# Variants of a minibinder against a RelE/ParE family toxin

The target was a type II toxin-antitoxin system RelE/ParE family toxin from Actinomycetes.

Target sequence: MTDAWTWEYNPDAEHVIAGFPPTVILEVERLADQLAILGRDAVHAGRGPLHGGGLRTLDLYGGRGFLNFIVAEHLRLVLIVRVTWMD

Starting binder sequence: DEELLERLKELLKLSGKLSAKDLKKGVREFFYAVAEDEELSKFFDISTKEEIDDFVDDIFDFFKDNGDKIPNEYAVSFFLRIFERILEAAENA

This is the structural model for those sequences.
Amino acid sequence: MTDAWTWEYNPDAEHVIAGFPPTVILEVERLADQLAILGRDAVHAGRGPLHGGGLRTLDLYGGRGFLNFIVAEHLRLVLIVRVTWMD
Amino acid sequence: DEELLERLKELLKLSGKLSAKDLKKGVREFFYAVAEDEELSKFFDISTKEEIDDFVDDIFDFFKDNGDKIPNEYAVSFFLRIFERILEAAENA
Repeated sequence: MTDAWTWEYNPDAEHVIAGFPPTVILEVERLADQLAILGRDAVHAGRGPLHGGGLRTLDLYGGRGFLNFIVAEHLRLVLIVRVTWMD
Repeated sequence: DEELLERLKELLKLSGKLSAKDLKKGVREFFYAVAEDEELSKFFDISTKEEIDDFVDDIFDFFKDNGDKIPNEYAVSFFLRIFERILEAAENA
């Protein structure tokens, strides 16, 4: 139970997703859920440093936007730090 | 440690008044202490001063480079939230 991975917006949802369309927010949260399911393996998900970790990027809607995240492995936590949407 | 948490909160209050350089120094020295603490370091991914310096620089640069109105406040808030999670993990351990 305490080994479960979670995700959250960092610093908070207001800083990260305020003002985005609900459909974009839903997709961000769907991807965040998937990163939490990956757990430790999320350090290699998306684009970022070749050895893993660091600030990482997933595409949204085939490249119309981006999701930036950081994996805090010792906290079993995925941090969603920025969403960029171009449409 | 409540005292450590209050020190970071104070840096946040000063984030609009201090330069990024001074804020980075404060955050670095704070996480140096976290990395040396036997209980807190268990929940912090980074162990060396070089790694801490790089991490702090990367986060400050990330918020600065992405055009946020108050990038220093966002950066300090990010580190405050990380420390809050470290404290929670240590208290529940």

None of these binders was made or tested; all structures and binding effects are computed predictions.

1. Given D45Q, the binder was predicted to bind worse than the starting design, which remained the template (the best design so far). The binder's loop residue D45 had rested against target A72, E73 and H74, hydrogen-bonding to the backbone of the last two and to the H74 side chain. The variant could not be placed reliably. A short, charged carboxylate probably suited this site better than a longer, neutral amide.

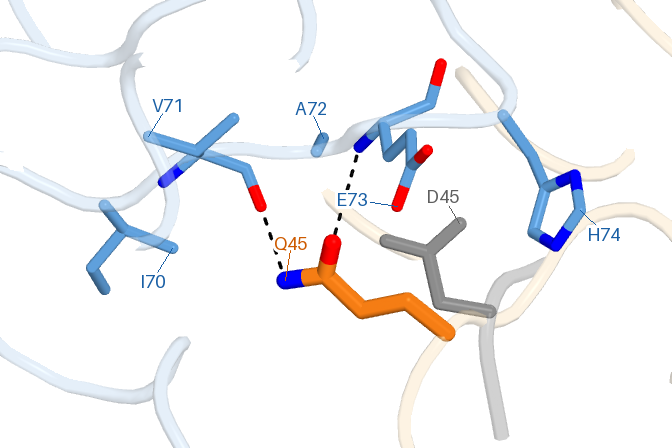
D45Q beside target A72, E73 and H74, with the old side chain gray, the new one orange and target residues blue. Each close-up shows one of several predicted models, with close polar atoms joined by dashes; the discussion ignores those that don't recur across predictions.

2. The modelled interface with F43I and D68S was worse than the template's. Binder F43, in helix 3, had only grazed target H74 and L75, while D68, in a loop, had formed a salt bridge with target R82. No dependable binding mode emerged. Losing either the ring or the charge could have been responsible.

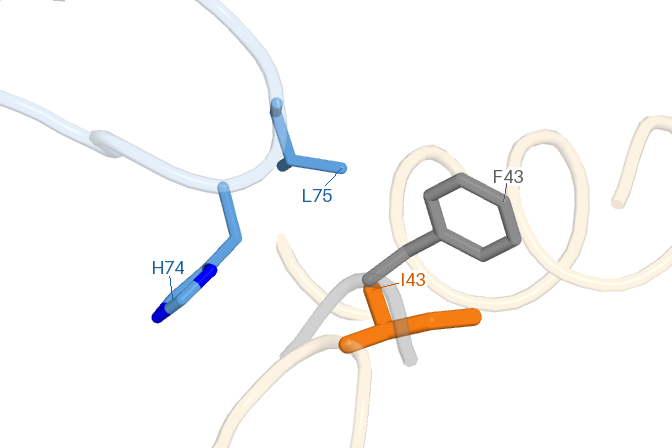
F43I beside target H74 and L75.

3. Predicted binding after N66L and D68Y was weaker. Both binder loop residues had held target R82, N66 through hydrogen bonds and packing, D68 through its salt bridge. The variant's position on the target was uncertain. Two bulky, uncharged replacements plausibly left the arginine short of polar partners, though their effects could not be separated.

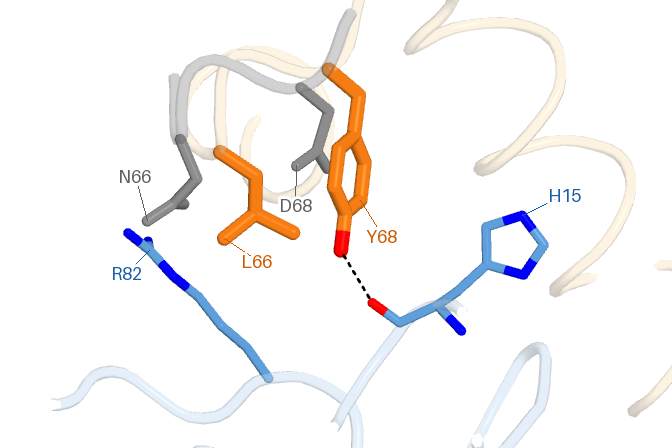
N66L and D68Y with target H15 and R82.

4. Compared with the template, the variant carrying F44I and F62W ranked lower for predicted binding. The binder's loop residue F44 had just brushed target H74, whereas F62, in helix 4, had nestled against target L55, N68, V81 and R82. The new complex could not be modelled with confidence. Tryptophan may have been too large for that site, but F44I could also have contributed.

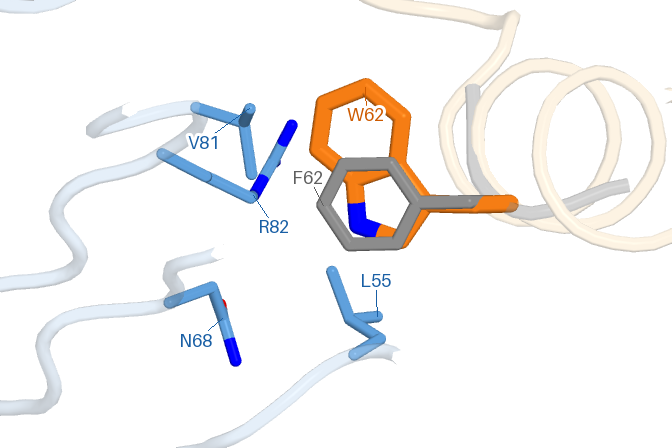
F62W, overlaid on the template's pose, with target L55, N68, V81 and R82.

5. With I82L, the binder was expected to bind far better, and this variant became the template. In binder helix 5, I82 had packed against target L79; leucine made only light contact with target N10, L75 and L79. The gains lay elsewhere: binder I59 met target L55, binder F63 met target V81, and binder E73 hydrogen-bonded to target H15. Moving the side chain's branch away from the backbone may have let the helices settle better against the target.

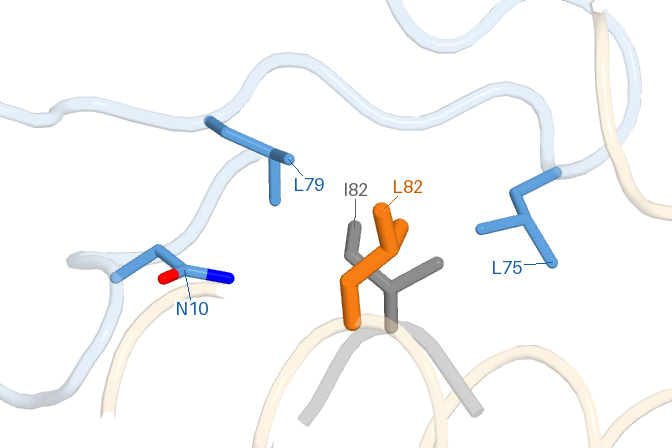
I82L among target N10, L75 and L79.

6. The computed interface for D58N with R81L was far worse than the template's. Binder D58, in helix 4, had scarcely reached target L55, but R81, in helix 5, had formed a salt bridge with target E8 and lain against N10 and P11. No reliable arrangement was found. The missing salt bridge was the likelier cause, although this round did not isolate it.

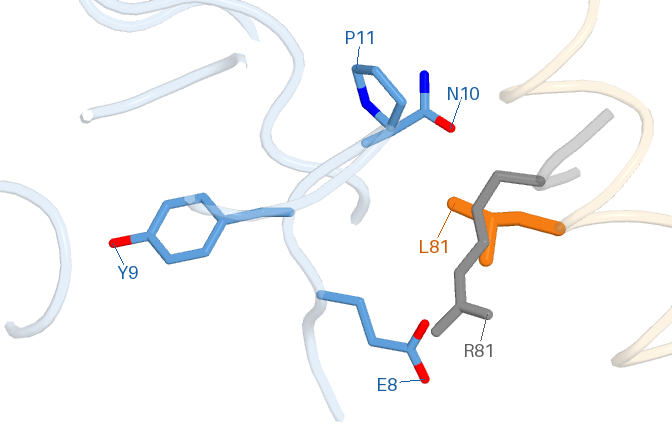
R81L with target E8, Y9, N10 and P11.

7. Binding after D68E was predicted to be about the same, so the template was kept. In this template, binder D68 no longer had a persistent target contact. The longer glutamate reached target R82 to form a salt bridge, but binder E73 lost its hydrogen bond to target H15. The two changes may have offset each other.

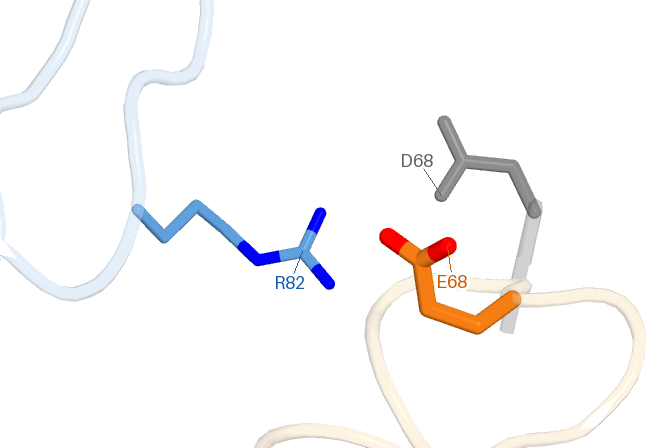
D68E beside target R82.

8. Set against the template, the R81M variant ranked far lower for predicted binding. Methionine offered a long side chain that might have covered target N10 and P11 as arginine had, but no charge for target E8, and the binder had no convincing placement. This single mutation suggested that position 81 needed arginine's charged tip as well as its length.

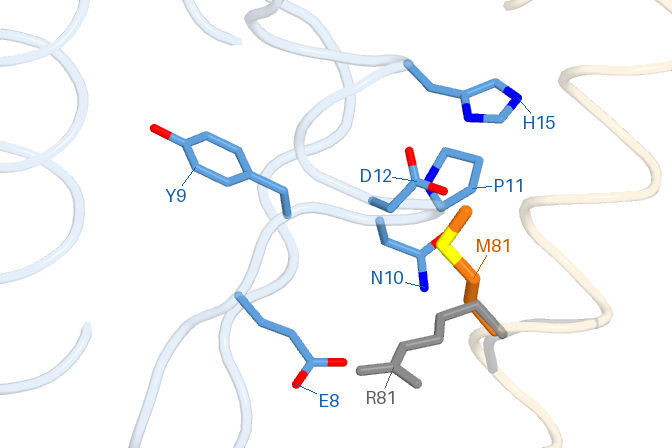
R81M, overlaid on the template's pose, near target E8, N10 and P11.

9. Given F55S, the binder was predicted to bind worse. F55, in binder helix 4, had lightly touched target G53 and I70. Serine made no lasting contact, and binder I59 came away from target L55. The ring probably supported the neighbouring packing in a way that a small polar group could not.

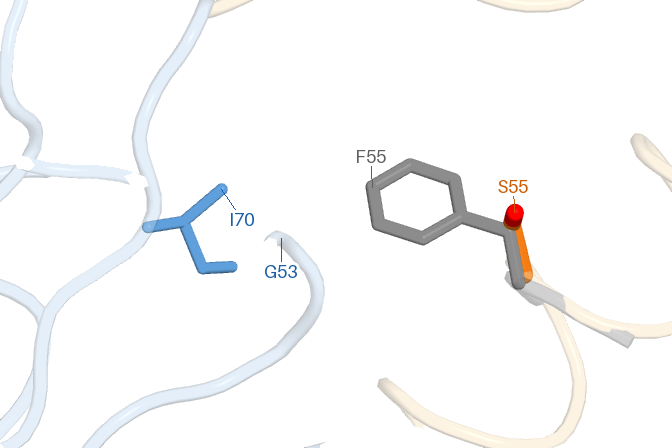
F55S with target G53 and I70.

10. The modelled interface with A33E and A93S was better than the template's, and both mutations were carried forward. Neither binder position, 33 in helix 2 or 93 at the C-terminus, consistently touched the target before or after. The contacts did not explain the gain.

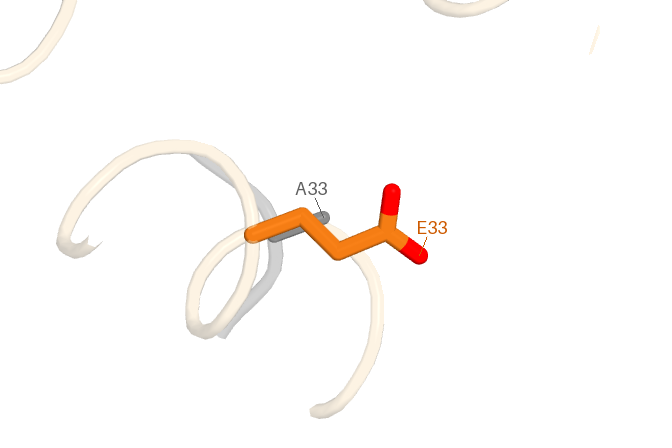
A33E, with no target residue near enough to be shown.

11. Predicted binding after F78L was about the same, and the template stood. F78, in binder helix 5, had lain against target N10, I70 and L79; leucine contacted V81 instead. Binder D45 gained packing and a backbone hydrogen bond at target G53, but lost its bond to the target H74 side chain and approached the like-charged target E73. Binder F62 also left target V81, and binder E73 lost its bond to target H15. A smaller hydrophobic residue thus seemed tolerable, with some rearrangement.

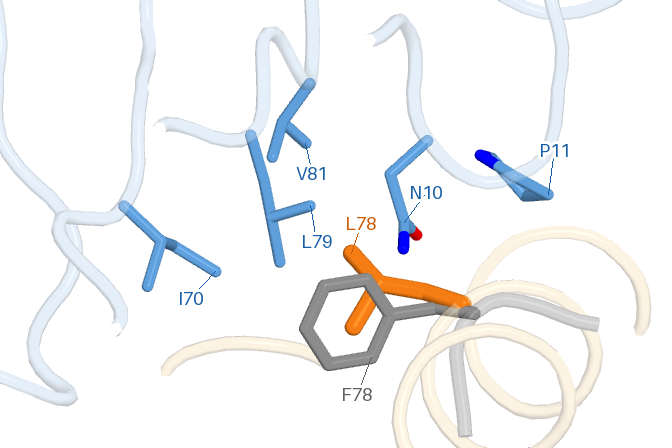
F78L among target N10, I70, L79 and V81.

12. Against the template, the variant with Y74R and S77A ranked higher for predicted binding and replaced it. In binder helix 5, R74 kept the tyrosine's packing against target H15 and added a hydrogen bond to the backbone of target V81, while A77 sat on target P11 as serine had. Three contacts went: binder D45 to the target H74 side chain, binder F62 to target V81, and binder E73 to target H15. Arginine's new bond may have helped, as may a nonpolar, helix-favoring alanine against proline, but neither was tried alone.

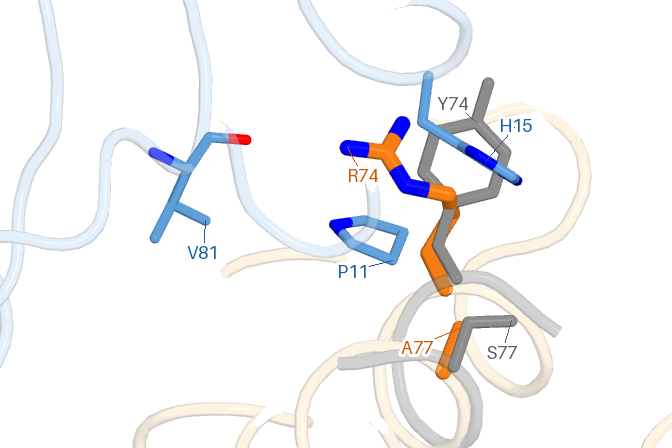
Y74R and S77A with target P11, H15 and V81.

13. With D68E made on this template, the binder was expected to bind better, and the mutation was kept. Here both aspartate and glutamate formed the salt bridge with target R82, and binder R74 ceased to lean on target H15. The longer side chain may have given the bridge better geometry. Since the same mutation was about neutral in round 7, its benefit appeared to depend on the rest of the binder.

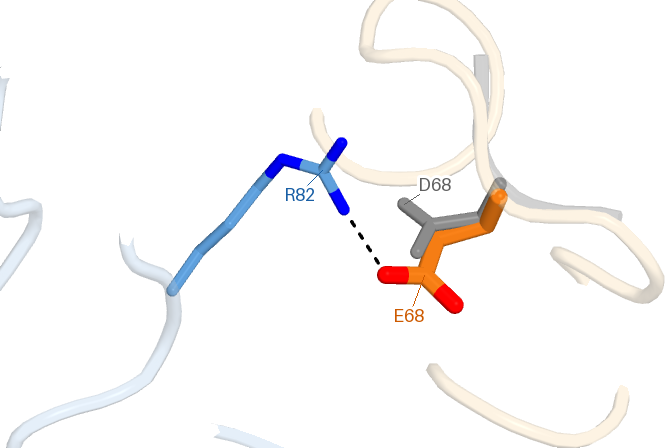
D68E with target R82.

14. The computed interface for F78Q was far worse than the template's. Binder F78 had covered target N10, I70, L79 and V81, a largely hydrophobic patch mostly on the strands, and the glutamine variant gave no trustworthy complex. Because leucine had been tolerated, the likely problem was a polar amide on that patch, more than the loss of the ring.

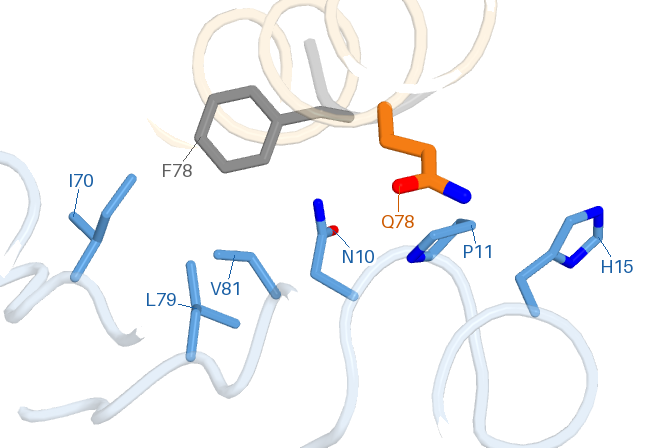
F78Q among target N10, I70, L79 and V81.

15. Binding after E68K and R74K was predicted to be far weaker. Binder K68 lost the salt bridge with target R82, whose charge it now shared. Binder R74 had hydrogen-bonded to the backbones of target N10 and V81, whereas lysine only rested on target H15. Binder F44 lost its backbone bond to target H74, and binder R85 its packing on target E8. Renewed contacts from binder D45 to target H74 and from binder F62 to target V81 did not compensate. Either the charge reversal or the loss of the guanidinium group could have dominated.

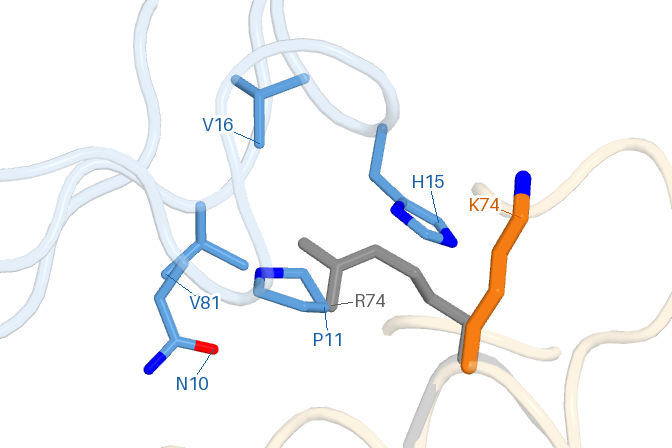
R74K with target N10, H15 and V81.

16. Compared with the template, the variant carrying E10K and F83Y ranked about equally for predicted binding and was not adopted. Binder positions 10, in helix 1, and 83, in helix 5, had no sustained target contact in either form, consistent with the lack of effect.

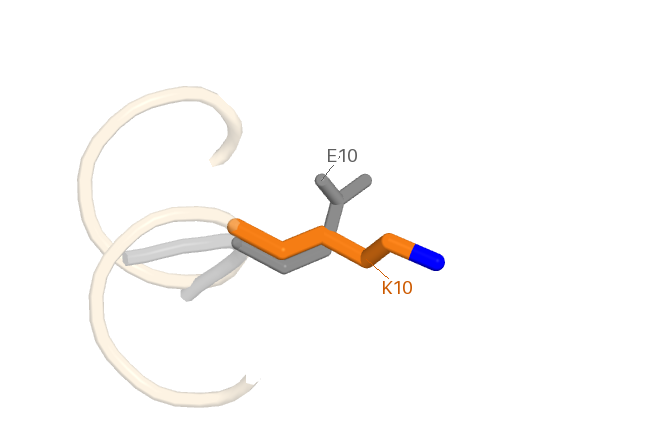
E10K, with no target residue close enough to appear.

The best design came from round 13 and ranked far above the start for predicted binding. It carried A33E, D68E, Y74R, S77A, I82L and A93S, and its interface was modelled with confidence.

Final binder sequence: DEELLERLKELLKLSGKLSAKDLKKGVREFFYEVAEDEELSKFFDISTKEEIDDFVDDIFDFFKDNGEKIPNERAVAFFLRLFERILEAAENS

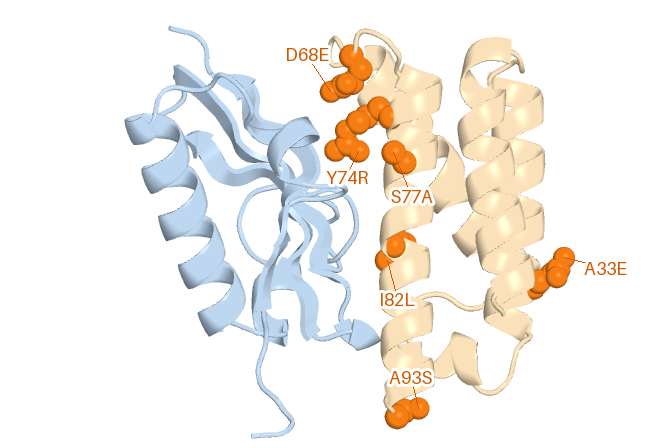
The final complex, with the target pale blue, the binder pale orange and side chains that differ from the start as orange spheres.

For this target, the predictions favored a binder helix 5 that combined hydrophobic packing with arginines: phenylalanine or leucine at 78, leucine over isoleucine at 82, and R81 and R85 paired with target E8. Binder R74, reaching the target backbone, and A77, on target P11, were favored as a pair. Around target R82, they favored binder F62, N66 and an acid at 68, preferably glutamate in the final setting. They also favored keeping binder D45 against target E73 and H74, and binder F55 despite its light contact.

The single changes to avoid were a polar residue such as glutamine at 78, an uncharged one at 81, glutamine at 45 and serine at 55. Paired mutations that removed the acid at 68 or enlarged F62 were also predicted to weaken binding.